# Fitting a helical minibinder to ClpS

How can one small protein suit both acidic loops and oily helices? This site on ClpS, the ATP-dependent Clp protease adapter protein, sets aspartates and exposed backbone groups beside hydrophobic and aromatic side chains. A binder has to cover the nonpolar surface while replacing the water it strips from polar groups.

ClpS target sequence: MSQFDHQHLSDTEEKQELKPPSMYKVIINNDDYTPMDFVIEVLMRFFKMDQERATDTMLQVHYKGKAVCGVYSAEIAETKVVQVNQYARENQHPLLCTMEQE

Starting binder, 86 residues: NRRQQRIQQEQQLMTEYIREYKEKLRRLEEALRNSTSKTEKKRLKRKIKILRRRRRLDTGFLMNKFIKNGNSREKLMAIMAALLSQ

All structures and binding changes here are computed predictions, not measurements. Edits always name binder residues, and each mutant is built from, and compared with, the best design so far. Only improvements are carried forward.

## p.Leu13Trp + p.Leu28Met

If we make these edits, do we lose predicted affinity? Yes, it falls sharply.

In the binder's first helix, Leu13 rests against target Tyr63 and makes a backbone hydrogen bond to it. Trp13 gives up both interactions and meets target Leu59, perhaps because its large ring fits poorly. Met28 strengthens a faint contact with target Tyr33. Neither edit can be blamed alone.

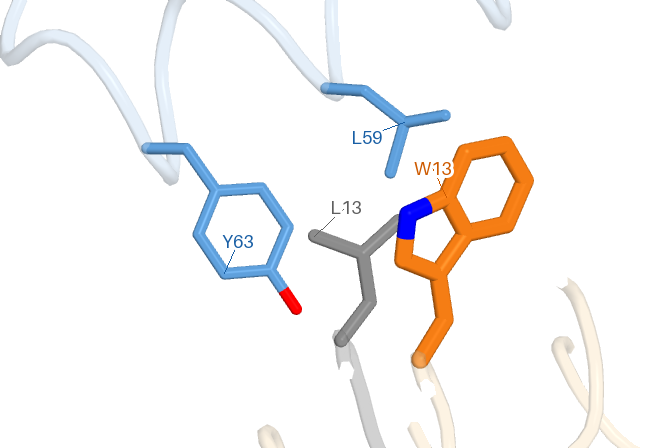
p.Leu13Trp beside target Leu59 and Tyr63, with the old side chain gray, the new one orange and target residues blue. Each close-up shows one of several predicted models, with close polar atoms joined by dashes; the description keeps to bonds found in a majority of the models.

## p.Thr36Ser

Gain, loss or no change from p.Thr36Ser? Essentially no change is predicted.

This binder loop position has no lasting contact with ClpS as either threonine or serine, so the lost methyl group probably matters little. Thr36 stays.

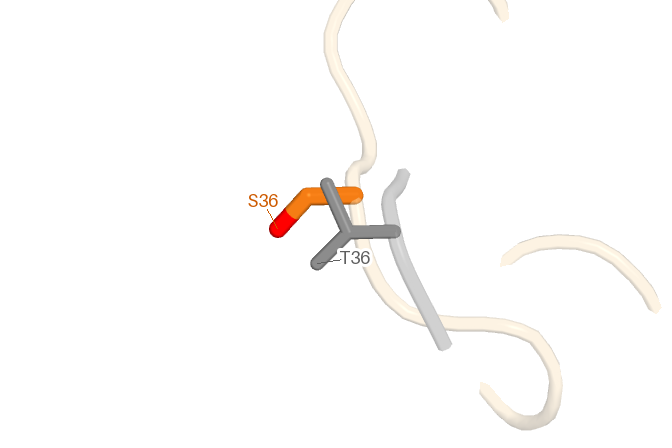
p.Thr36Ser, with no target residue near enough to draw.

## p.Leu13Ile + p.Glu20Asp

Could this pair boost predicted binding? No, it is expected to reduce it.

Ile13 keeps the backbone hydrogen bond to target Tyr63 but leans on target Leu59. Also in the first helix, Glu20 hydrogen-bonds to target His62, which the shorter Asp20 hardly reaches. Elsewhere, binder Leu51 loses target Tyr33, and binder Phe61 loses target Thr55 and Met58. Either edit could be responsible.

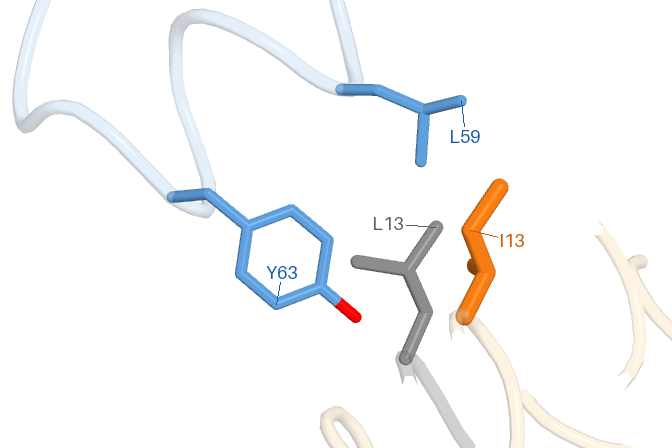
p.Leu13Ile beside target Leu59 and Tyr63.

## p.Tyr17His + p.Phe61Trp

If we swap these rings, do we lose modelled affinity? Yes, a great deal.

Tyr17, in the first helix, lies against target Met36 and His62. Phe61, in the second, nestles among target Met36, Ile40, Thr55 and Met58. The mutant cannot be placed reliably on ClpS, so contacts cannot tell us whether the smaller histidine or the bulkier tryptophan causes the loss.

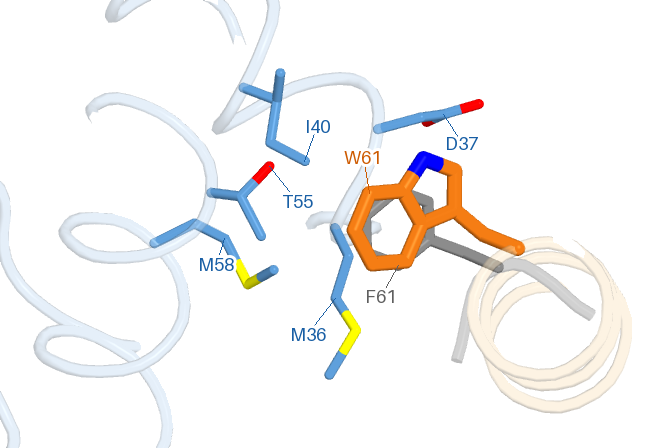
p.Phe61Trp with target Met36, Asp37, Ile40, Thr55 and Met58.

## p.Leu13Phe

Gain, loss or no change from p.Leu13Phe? A predicted gain, making this the best design so far.

Leu13 engages only target Tyr63, whereas Phe13 spreads across target Met36, Leu59, His62 and Tyr63. The backbone hydrogen bond to Tyr63 goes, as do binder Arg54's hydrogen bond to target His62 and binder Phe61's contact with target Thr55. Broader nonpolar burial apparently outweighs these losses. Fit seems to matter more than size, since the earlier tryptophan reached only target Leu59.

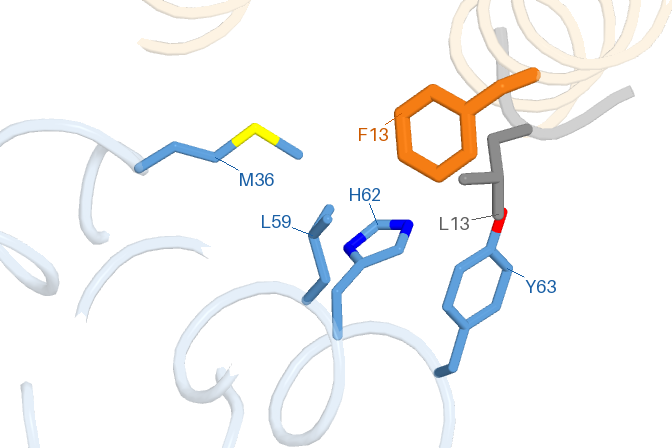
p.Leu13Phe with target Met36, Leu59, His62 and Tyr63.

## p.Tyr17Trp + p.Phe61Thr

Could these edits strengthen modelled binding? No, they are predicted to weaken it greatly.

Tyr17 currently touches target Met36, and Trp17 adds target His62. Thr61, however, only grazes target Met36, Asp37 and Ile40, where Phe61 sits firmly against target Met36, Ile40 and Met58. Uncovering that hydrophobic patch is a plausible cause, though the edits are not separated.

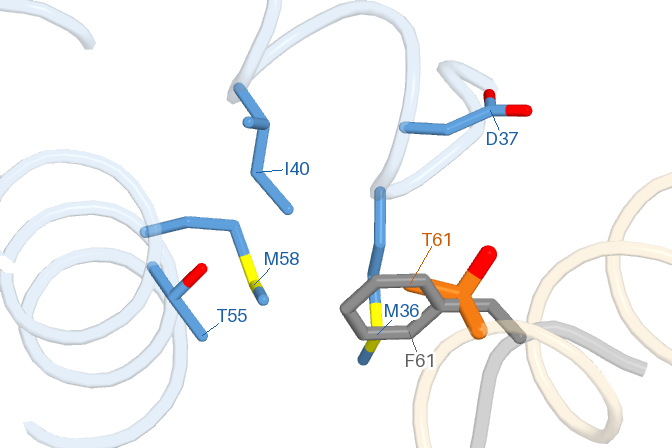
p.Phe61Thr with target Met36, Asp37, Ile40, Thr55 and Met58.

## p.Phe13Leu + p.Leu51Ile

If we make this pair, does computed affinity fall? Yes, steeply.

Returning to Leu13 keeps target Tyr63 but surrenders target Met36, Leu59 and His62, although binder Arg54 regains its hydrogen bond to His62. In the second helix, Ile51 touches target Tyr33 as leucine does. Undoing the earlier gain probably explains part of the loss.

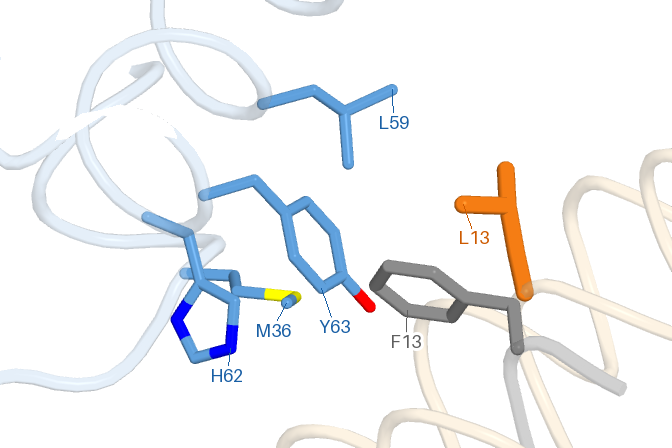
p.Phe13Leu with target Met36, Leu59, His62 and Tyr63.

## p.Lys24Trp + p.Ile50Leu

Gain, loss or no change from these edits? A large predicted loss.

Lys24, in the first helix, forms a salt bridge with target Asp32. Trp24 still touches that aspartate but offers no countercharge. In the second helix, Leu50 preserves isoleucine's contact with target Tyr33. The missing charge pair is the visible suspect, but Leu50 may contribute.

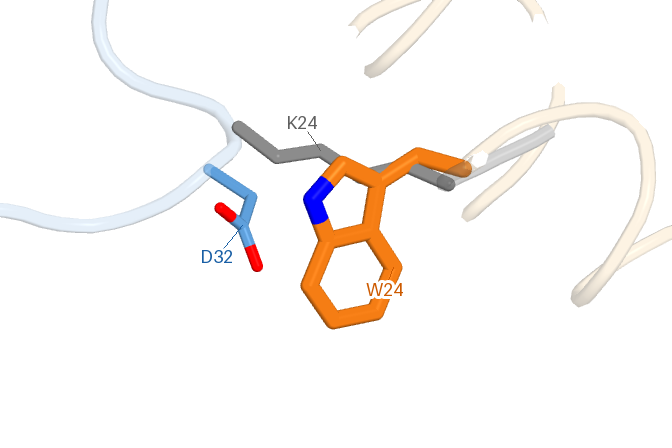
p.Lys24Trp beside target Asp32.

## p.Phe13Leu + p.Lys24Arg

Could this combination improve predicted affinity? No, it is expected to lower it.

Arg24 keeps the positive charge and the salt bridge to target Asp32. Leu13 again retains only target Tyr63 from phenylalanine's partners, which likely explains the decline. The drop is milder than when p.Leu51Ile accompanies the same reversal, suggesting that isoleucine carries a cost of its own there.

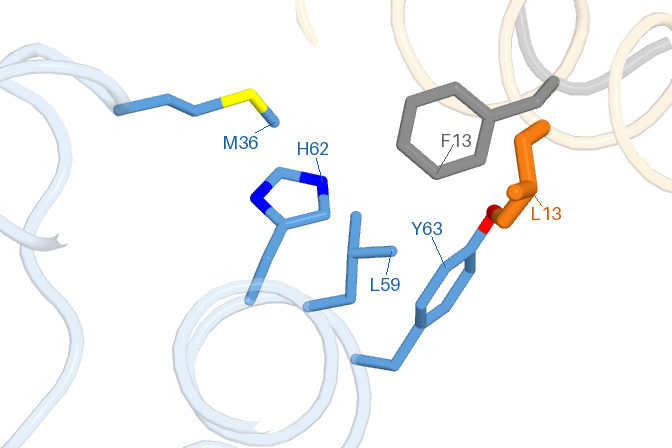
p.Phe13Leu beside target Met36, Leu59, His62 and Tyr63.

## p.Arg54Gln + p.Phe61Leu

If we make these second-helix edits, do we lose predicted affinity? Yes, by a wide margin.

Arg54 lies along the target loop from Asp32 to Pro35 and hydrogen-bonds to the backbone of target Asp31, Asp32 and Thr34. Neutral Gln54 keeps only the Pro35 contact. Leu61 meets target Asp37 and Ile40, leaving target Met36 and Met58.

The binder also shifts. Its Lys65 gains a salt bridge to target Asp56 and its Phe66 reaches target Leu59, but its Lys24 loses the bridge to target Asp32, and its Lys47 and Ile50 leave target Tyr33. Together, the edits seem to loosen the hold on the loop.

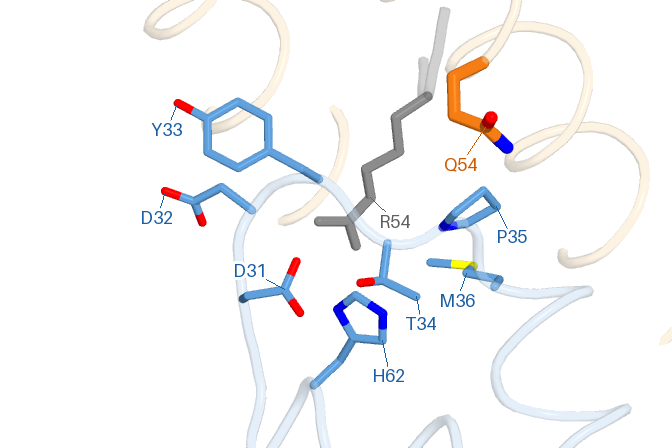
p.Arg54Gln with target Asp31 through Met36 and His62.

## p.Lys47Tyr

Gain, loss or no change from p.Lys47Tyr? A loss of modelled binding.

Both side chains reach from the second helix to target Tyr33, so the contacts do not explain the result. Lysine's positive charge may be useful near the acidic loop.

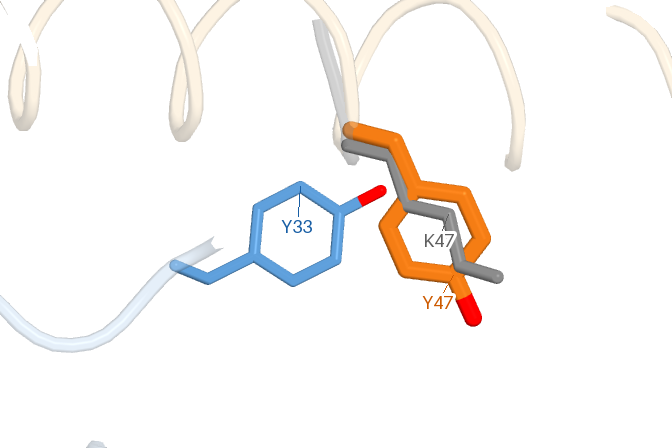
p.Lys47Tyr beside target Tyr33.

## p.Asp58Met

Could p.Asp58Met boost computed binding? No, it is predicted to cut it severely.

Binder Asp58, in the second helix, touches target Met36 and hydrogen-bonds to its backbone. A methionine side chain is a poor substitute for that carboxylate acceptor. No dependable bound arrangement emerges for the mutant, suggesting that the bond helps position the binder.

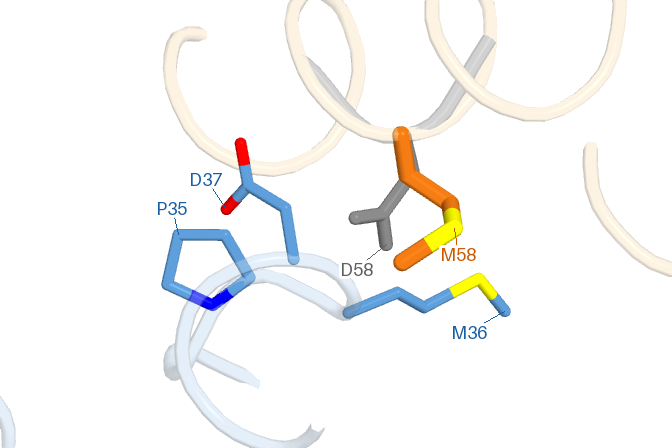
p.Asp58Met laid onto the earlier design's pose, with target Pro35, Met36 and Asp37.

## p.Tyr17Arg + p.Lys24Gln

If we make this pair, does predicted affinity drop? Yes, heavily.

Arg17 puts a charge where tyrosine meets the nonpolar target Met36, and Gln24 removes the charge that pairs with target Asp32. Either could hurt, but the mutant's placement is too uncertain to reveal new contacts.

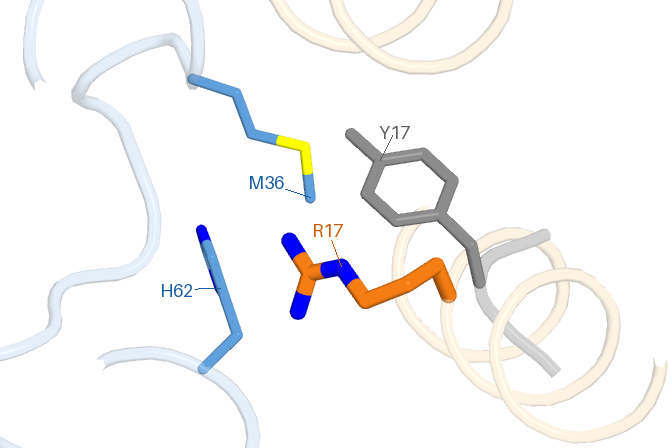
p.Tyr17Arg beside target Met36 and His62.

## p.Leu57Pro

Gain, loss or no change from p.Leu57Pro? A large computed loss.

Leu57 rests on target Pro35. Proline lacks the backbone amide hydrogen that helical bonding needs, so it may distort the second helix as well as remove that contact. The mutant yields no trustworthy complex.

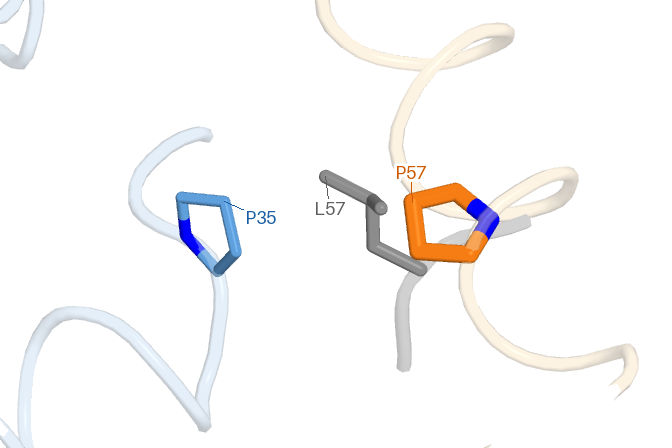
p.Leu57Pro laid onto the earlier design's pose, with target Pro35.

## p.Arg54Lys + p.Gly60Glu

Could these edits boost predicted binding? Yes, they are expected to, and both join Phe13 in the best design so far.

Lys54 stays positive, lies against target Asp32, Tyr33 and Thr34, and keeps the hydrogen bond to Thr34's backbone. It loses arginine's other backbone bonds and the contact with target Pro35. Binder position 60 has no consistent target partner before or after, so the contacts do not explain the gain. Glutamate may steady the second helix better than flexible glycine, but neither edit is tested alone.

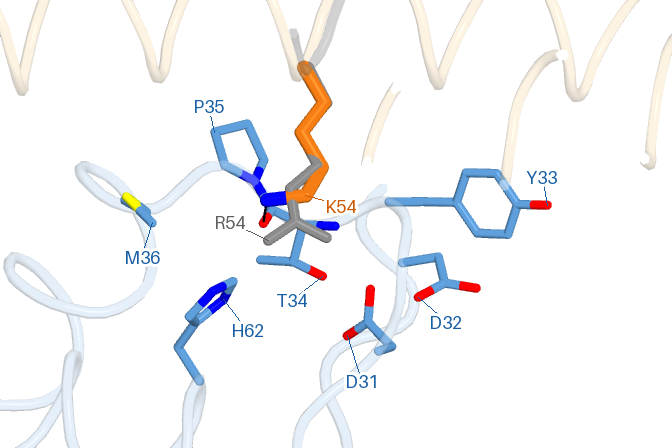
p.Arg54Lys with target Asp31 through Met36 and His62.

## p.Leu62His

If we make p.Leu62His, do we lose modelled affinity? Yes, it falls a long way.

Like leucine, His62 in the binder's second helix touches target Met36, but the binder moves. Its Phe13 loses target Met36 and His62, and its Tyr17 also loses that target histidine. A polar ring beside the methionine may disturb the neighboring packing.

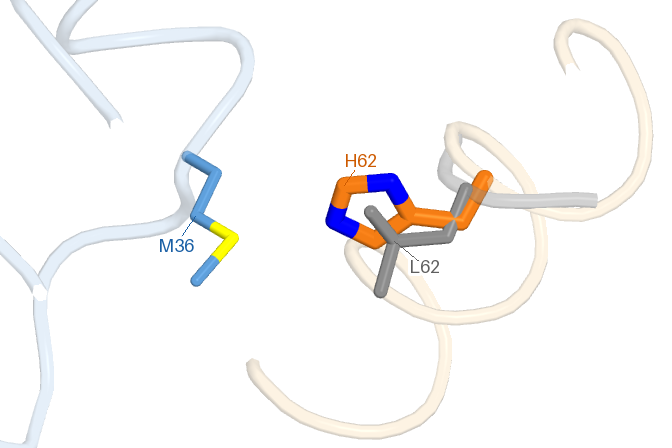
p.Leu62His beside target Met36.

## What ClpS asks of a binder

The best design overall carries p.Leu13Phe + p.Arg54Lys + p.Gly60Glu. It is predicted to bind better than the starting design, with a confidently modelled interface.

Final sequence: NRRQQRIQQEQQFMTEYIREYKEKLRRLEEALRNSTSKTEKKRLKRKIKILRRKRRLDTEFLMNKFIKNGNSREKLMAIMAALLSQ

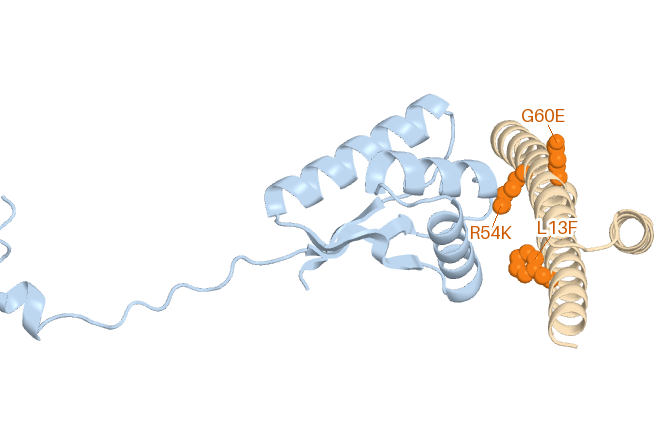
The final complex, with the target pale blue, the binder pale orange and side chains that differ from the start as orange spheres.

On the target's helices, the predictions favor well-fitted hydrophobic side chains around Met36: in the binder, Phe13, Tyr17, Phe61 and Leu62. Phe13, which also reaches target Leu59, His62 and Tyr63, is the only improvement traced to a single edit. Support for Tyr17 and Phe61 comes from paired edits, as does support for binder Glu20, which hydrogen-bonds to target His62.

Along the target's acidic loop, they favor positive side chains at binder positions 24 and 54, with Lys54 accompanied by Glu60. They also favor keeping binder Lys47, Ile50 and Leu51 around target Tyr33, binder Leu57 on target Pro35, and binder Asp58 bonded to the backbone of target Met36.

In the binder, the predictions argue against tyrosine at 47, proline at 57, methionine at 58 and histidine at 62. Less directly, they discourage tryptophan at 13, resizing Phe61, and removing the charge at 24 or 54.